The target is a YCII-related domain-containing protein from Candidatus Marinimicrobia: MQKQTFIYQLKPTRPAMVDTPTEAEISVISNHFEYLKNLLDHDQLILAGRTEGAEFGIVIFEANDENAAKTIMEHDPAILNHVMIGELFPYRLALWRRH

The starting binder is a nanobody: QVQLQESGGGLVQAGGSLRLSCAASGSLSSFNIMGWYRQAPGKQRELVAVIMGTTTDYADSVKGRFTISRDNAKNTVYLQMDSLRPEDTAVYYCNALKPGPNFVLYWGQGTQVTVSS

The two are predicted to dock like this:
């Protein structure tokens, strides 16, 4: 298993952000999306999304080891700016629909 | 293989400025995400600044005081540190991250910054 899969779960640090984000929060979330899109464009990201009510988001991605995975999570602008709290786990891909 | 070497650290009075440099032995053009971490004695290493393309982000503790930039022609990433405080005393490390199926993360060896009161 040369590549390992990881997930980090994201939750807002300020619950009101979901409905009434500040200007600073909007900017950070924009950078967060750009960061994840960059990971997707480089085939690092498998899937990212959130619940419809934004109770939490998920980021599923590949990394060589847990230290690399932690670095990827820490570089996320949402984590760096404390707009969201992230929690990282090793993740086992069990089922995946292809096209 | 890319080697990263930090420089520009040293002793400085509180309120002063330093500019750290991170020189790469190879091209940084394939490393889309660059960052600066710091580690104070007895503490965990923390990310303080990141640059991806032209987008920059900072930890709250350094916002407004630190500026990250990169110069691809010189294969160098910079951290301009202004209004330094004793709490900024740490070893500063740069890193370079190439995302993708063959993820690559390189770390520098670090440069000491000491801020006296």
């Amino acid at each position: 298993m040369q590549k390992q899969t990881f997930i980090y779960q994201l939750k807002p640090t300020r619950p009101a952000m979901v409905d009434t984000p500040t200007e600073a929060e909007i900017s950070v979330i924009s950078n967060h999306f750009e960061y994840l899109k960059n990971l997707l464009d480089h085939d690092q990201l498998i899937l990212a999304g959130r619940t419809e009510g934004a109770e939490f988001g998920i980021v599923i991605f590949e990394a060589n080891d847990e230290n690399a995975a932690k670095t990827i999570m820490e570089h996320d602008p949402a984590i760096l700016n404390h707009v969201m709290i992230g929690e990282l786990f090793p993740y086992r891909l069990a089922l995946w629909r292809r096209h | 293989q890319v080697q990263l070497q930090e420089s520009g650290g040293g002793l400085v009075q509180a309120g002063g400025s330093l500019r750290l440099s991170c020189a790469a032995s190879g091209s940084l053009s394939s490393f889309n995400i660059m960052g600066w971490y710091r580690q104070a004695p007895g503490k965990q290493r923390e990310l303080v600044a990141v640059i991806m393309g032209t987008t920059t982000d900072y930890a709250d503790s350094v916002k407004g005081r630190f500026t990250i930039s990169r110069d691809n022609a010189k294969n160098t990433v910079y951290l301009q540190m202004d209004s330094l405080r004793p709490e900024d005393t740490a070893v500063y490390y740069c890193n370079a991250l190439k995302p993708g199926p063959n993820f690559v993360l390189y770390w520098g060896q670090g440069t000491q910054v000491t801020v006296s009161s």

Residues are numbered sequentially along each chain. The target site is mostly helical, with Y35, L39, I72, P77 and L80 offering nonpolar surface among polar residues such as N38, H42, H75 and N81. The nanobody meets it with all three CDR loops and part of its framework. Every structure and outcome here is a computational prediction, with no measurement behind it.

## Step 1: Position 100

Q: Binder G100, in CDR3, hydrogen-bonds through its backbone to target Q44. What does G100->L do?

A: It ranks worse than the start, with no reliable pose. The loop may need glycine's flexibility or small size.

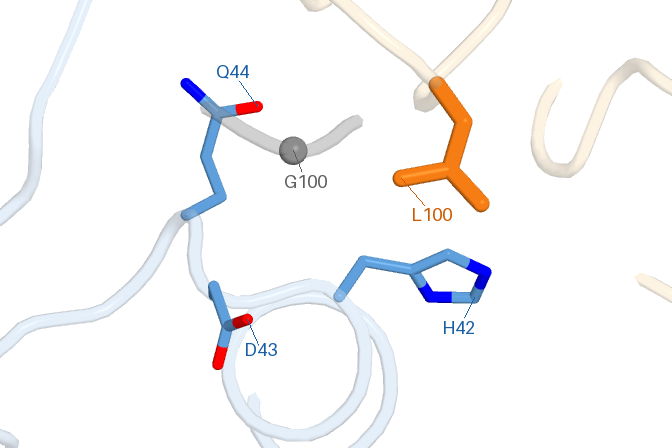
G100->L overlaid on the earlier pose, with the old residue gray, the new orange, and target H42, D43 and Q44 blue. Here and below, any dashes link polar atoms that lie close in one sampled model; only those that persist from model to model count as bonds in the text.

## Step 2: Positions 56, 99, 103

Q: Binder T56 grazes target N31, P99 rests on target L39, H42 and Q44, and F103 contacts target Q44, N64, A68 and I72. How do T56->V, P99->N and F103->L fare?

A: The calculation disfavors them and leaves the pose uncertain. Reduced CDR3 packing is plausible, though no swap is isolated.

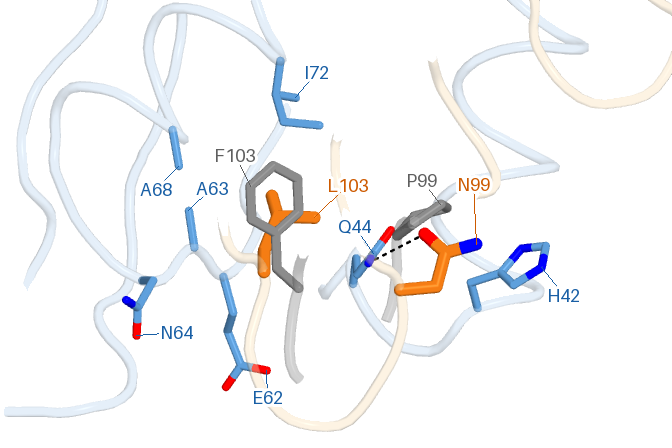
F103->L and P99->N near target H42, Q44 and I72.

## Step 3: Position 97

Q: In CDR3, L97 lies against target T71 and H75. What follows from L97->P?

A: The modelled interface deteriorates sharply, and no dependable pose emerges. Proline probably sacrifices packing while constraining the backbone.

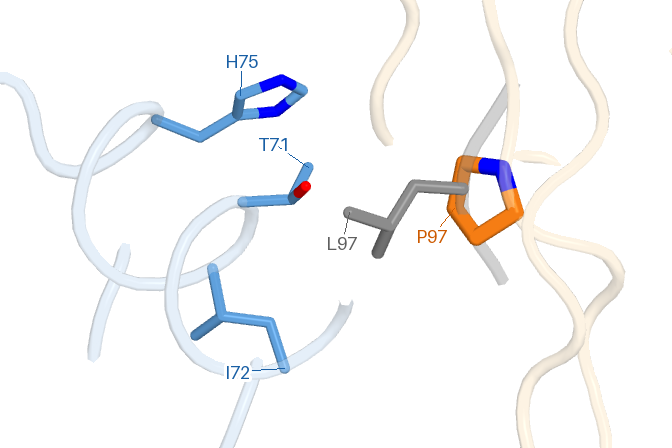
L97->P overlaid on the earlier pose beside target T71, I72 and H75.

## Step 4: Positions 57, 99, 105

Q: Binder D57 hydrogen-bonds to target N31 and N81, P99 sits by target L39, and L105 touches target T71. What about D57->A, P99->K and L105->A?

A: The set is predicted to diminish binding, and its placement is unclear. Shortened side chains or a charge near nonpolar surface could be responsible.

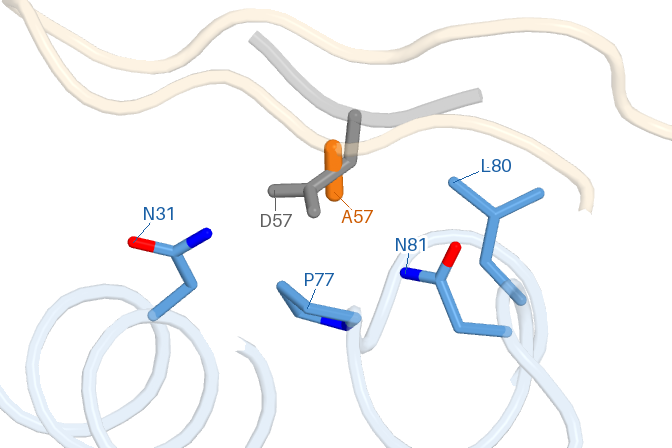
D57->A with target N31, P77, L80 and N81.

## Step 5: Position 101

Q: CDR3's P101 only brushes target K3, H42 and D43. Does P101->R matter?

A: It is predicted to be deleterious, so the start remains the current lead. With no trustworthy pose, contacts cannot say why.

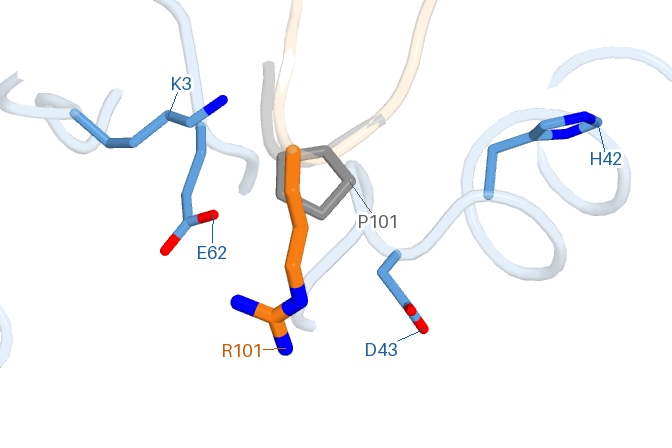
P101->R near target K3, H42, D43 and E62.

## Step 6: Positions 33, 55, 99

Q: CDR1's I33 touches target Y35 and H75. CDR2's T55 meets target N31 and hydrogen-bonds to E34, while binder P99 covers target L39, H42 and Q44. What do I33->V, T55->I and P99->F bring?

A: The modelled interface improves greatly, and this becomes the current lead. V33 keeps the same partners, I55 packs against target N31 and E34 without the hydrogen bond, and F99 spans target Y35, N38, L39 and H42. Binder N32 gains a hydrogen bond to target H42. The aromatic ring may fill this patch better than proline, but the swaps share the credit.

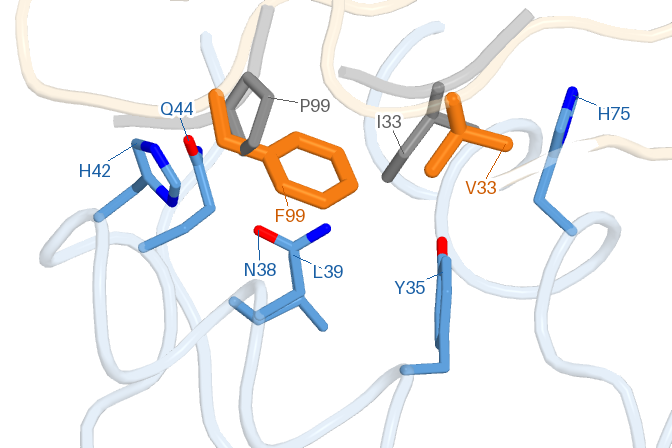
P99->F and I33->V with target Y35, N38, L39, H42 and H75.

## Step 7: Positions 57, 101, 104

Q: Binder D57 bonds to target N31 and N81 and leans on P77. Binder P101 skims target H42, and V104 has no lasting partner. Where do D57->T, P101->R and V104->A rank?

A: They rank better, and all are carried forward. T57 packs against target P77 and L80, R101 grazes target K3, and A104 stays free. Binder Y58 gains a backbone hydrogen bond to target N81, while binder K63 and N32 lose theirs to target N81 and N38, respectively. Threonine's methyl may suit its nonpolar neighbors. P101->R, disfavored alone earlier, may simply be tolerated here.

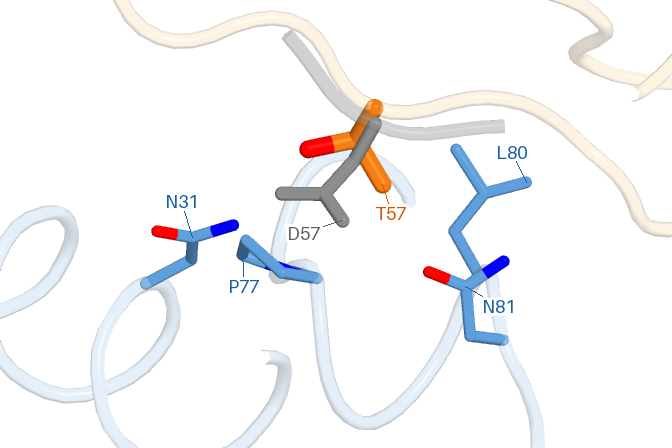
D57->T beside target N31, P77, L80 and N81.

## Step 8: Positions 35, 99, 101

Q: Binder G35 and R101 lightly touch target H75 and K3, respectively, and F99 now contacts target L39, H42, Q44 and I72. What happens with G35->K, F99->H and R101->M?

A: The calculation strongly disfavors them and settles on no firm pose. Lysine may crowd target H75, and histidine may be too polar for its patch.

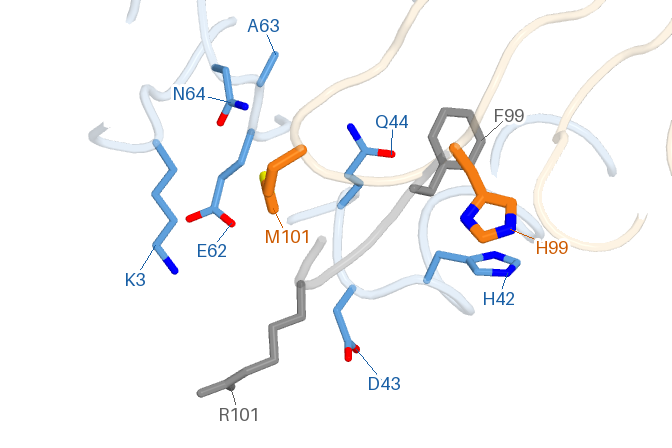
F99->H and R101->M near target K3, H42 and Q44.

## Step 9: Position 57

Q: Binder T57 nestles against target P77 and L80. How does T57->Y compare?

A: It ranks far worse and cannot be placed with confidence. Tyrosine is probably too bulky for this spot.

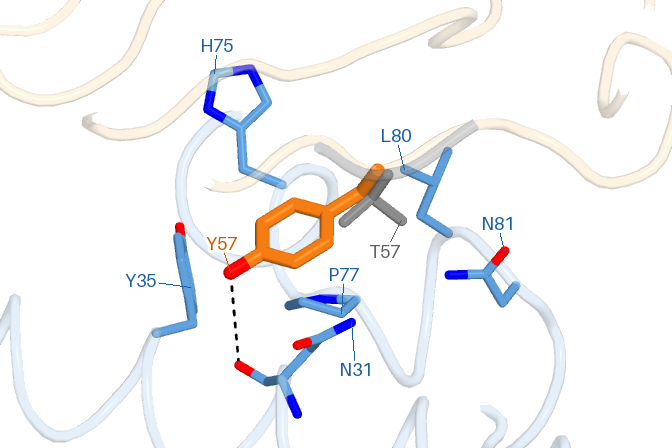
T57->Y among target N31, P77, L80 and N81.

## Step 10: Positions 58, 99, 103

Q: Binder Y58's backbone bonds to target N81, F99 covers the patch around target L39, and F103 meets target Q44, N64, A68 and I72. What of Y58->A, F99->P and F103->Y?

A: Predicted binding falls steeply, and the pose is unresolved. Losing the ring at 99 or adding a hydroxyl at 103 could spoil nonpolar packing.

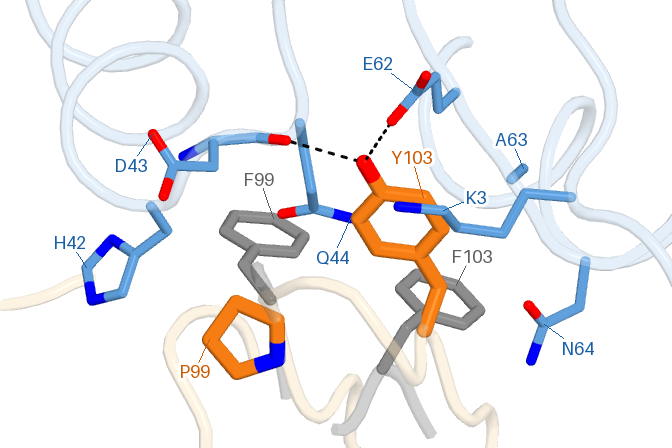
F103->Y and F99->P near target H42, Q44 and N64.

## Step 11: Positions 32, 57, 105

Q: Binder N32 hydrogen-bonds to target H42, T57 touches target P77 and L80, and L105 lies on target A68 and T71. How do N32->Q, T57->I and L105->G perform?

A: The modelled interface deteriorates markedly. Q32 and I57 retain those partners, but G105 loses contact. Framework Y37 also shifts its hydrogen bond from target E74 to H75. The missing leucine is a plausible, unproven cause.

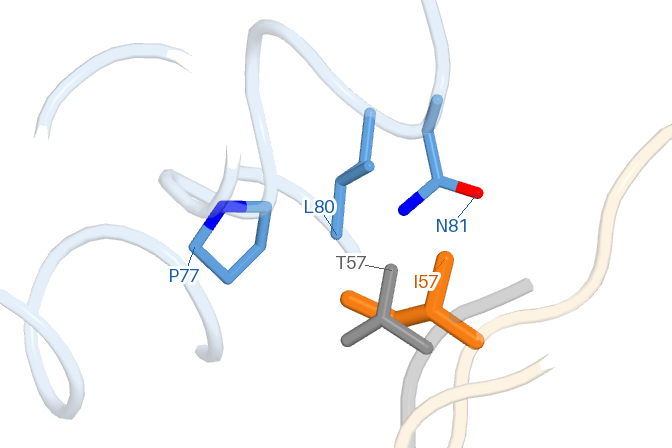
T57->I with target P77, L80 and N81.

## Step 12: Positions 55, 99, 105

Q: Binder I55 rests on target N31 and E34, F99 around target L39, and L105 on target A68 and T71. What comes of I55->Q, F99->Y and L105->M?

A: They are predicted to be strongly deleterious. Yet Q55 hydrogen-bonds to target N31's backbone, Y99 bonds to target Y35, and M105 also reaches target N67. Binder L97 loses target I72. Perhaps the new bonds fail to repay the cost of stripping water from polar groups.

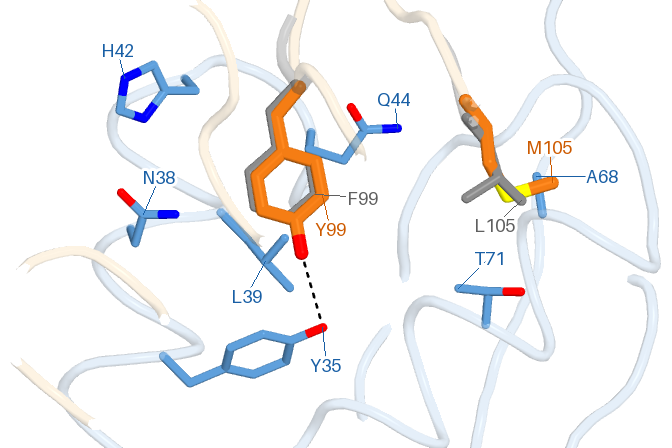
F99->Y and L105->M with target Y35, L39, A68 and T71.

## Step 13: Positions 58, 97, 101

Q: Binder Y58 bonds to target N81, L97 presses on target T71, I72 and H75, and R101 skims target K3. What do Y58->K, L97->N and R101->P do?

A: The variant ranks far worse. K58 and P101 preserve the earlier contacts, but N97 hardly reaches target T71 and H75, and binder G100 loses backbone bonds to target K3 and H42. Lost nonpolar packing would fit step 3, though a shifted loop may contribute.

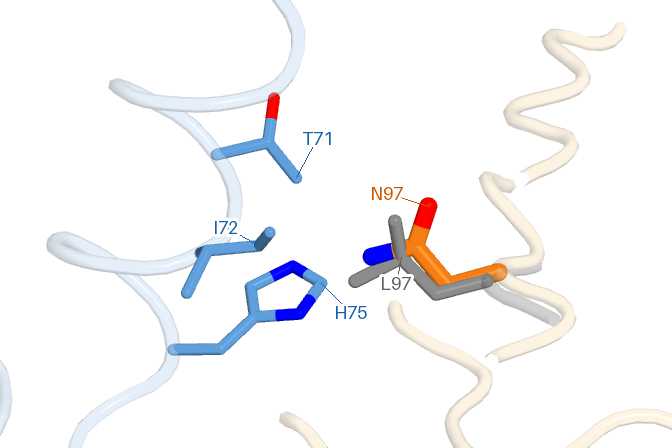
L97->N beside target T71, I72 and H75.

## Step 14: Positions 32, 57, 103

Q: Binder N32 engages target H42, T57 meets target P77 and L80, and F103 lies around target A68 and I72. How do N32->T, T57->I and F103->N fare?

A: They are heavily disfavored by the calculation, with no convincing pose. Asparagine may suit the nonpolar patch poorly, but T57->I, also present in step 11, remains a suspect.

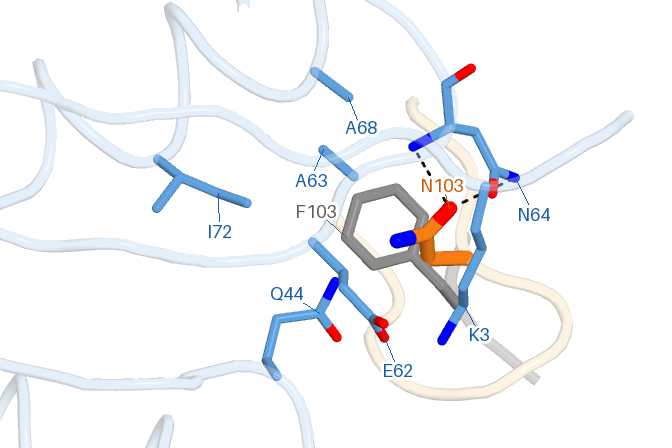
F103->N near target Q44, N64, A68 and I72.

## Step 15: Position 50

Q: CDR2's V50 sits against target H75. What is the effect of V50->N?

A: It is predicted to boost binding greatly and joins the current lead. N50 hydrogen-bonds to both the backbone and side chain of target H75 and packs against L80. Binder N32 regains its bond to target N38. The small amide probably satisfies polar groups that valine could only cover.

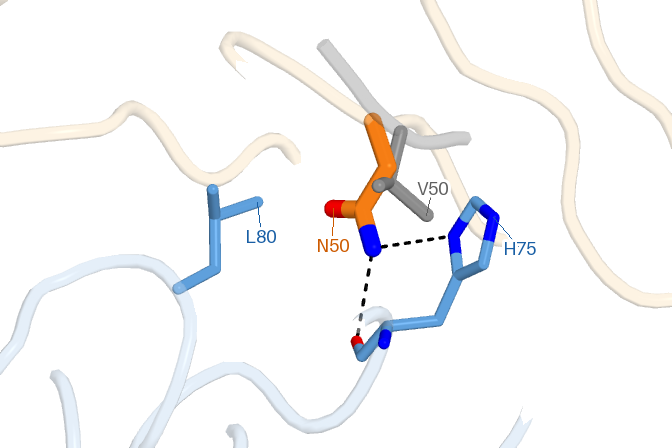
V50->N with target H75 and L80.

## Step 16: Positions 55, 101, 103

Q: Binder I55 contacts target N31 and E34, R101 brushes target K3, and F103 covers target A68 and I72. What about I55->N, R101->Q and F103->L?

A: The set is predicted to be roughly neutral and is not kept. N55 retains only target N31, and Q101's backbone bonds to target K3. L103 packs against target Q44, A63 and I72, with a backbone bond to N64. Gains and losses may cancel.

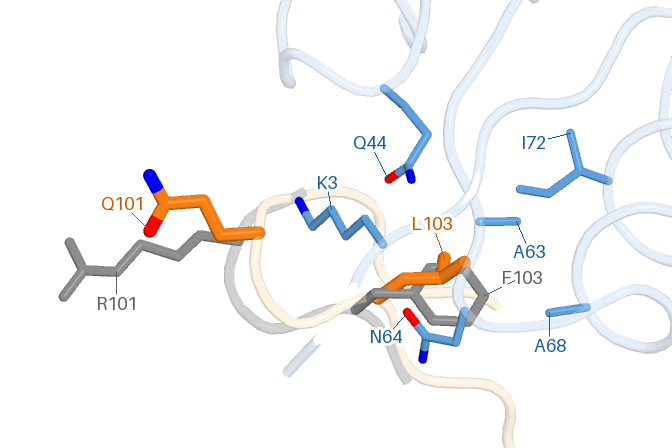
F103->L and R101->Q with target K3, Q44, N64 and I72.

## Step 17: Positions 35, 52, 105

Q: Binder G35 grazes target H75, M52 lies across target E34, Y35 and N38, and L105 meets target A68 and T71. Where do G35->L, M52->R and L105->P rank?

A: They rank far worse, without a credible pose. Crowding at 35, buried charge at 52 or backbone strain at 105 could each contribute.

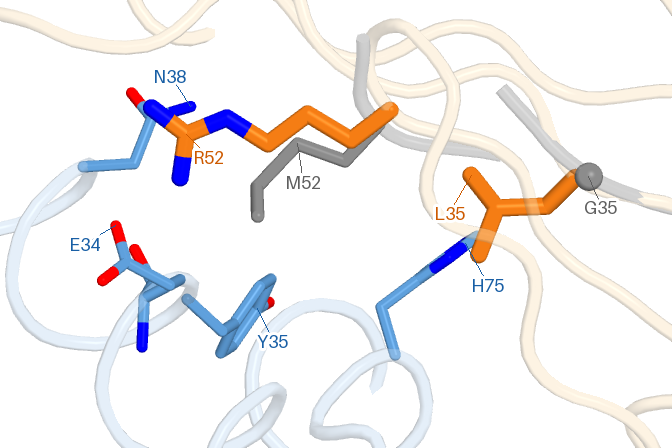
M52->R and G35->L overlaid on the earlier pose near target E34, Y35, N38 and H75.

## What the predictions favor

The best design ranks far better than the start and carries I33->V, V50->N, T55->I, D57->T, P99->F, P101->R and V104->A: QVQLQESGGGLVQAGGSLRLSCAASGSLSSFNVMGWYRQAPGKQRELVANIMGTITTYADSVKGRFTISRDNAKNTVYLQMDSLRPEDTAVYYCNALKFGRNFALYWGQGTQVTVSS

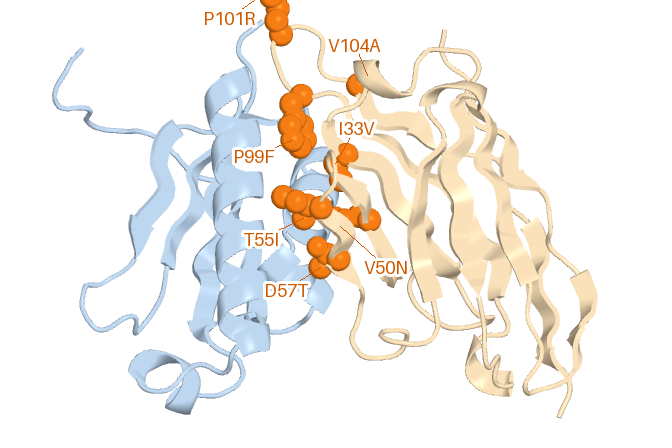
The final complex, with the target pale blue, the binder pale orange and changed side chains as orange spheres.

The predictions favor a small hydrogen-bonding partner for target H75 at binder position 50, the only gain traced to a single swap. Binder V33, Y37, L47 and L97 pack around that histidine, while binder N32 bonds to target N38 and H42.

Elsewhere they mostly favor nonpolar binder side chains: phenylalanine at 99 and methionine at 52 along the helix bearing target Y35, and leucines at 97 and 105 with phenylalanine, or perhaps leucine, at 103 along target A68 to I72. Compact threonine suits position 57, and glycine suits 100.

The calculations argue against proline at 97 and a large ring at 57. More tentatively, since these swaps come in groups, they disfavor bulk at 35, polar groups at 97, 99 or 103, and trimming 105. Extra hydrogen bonds alone do not ensure better predicted binding.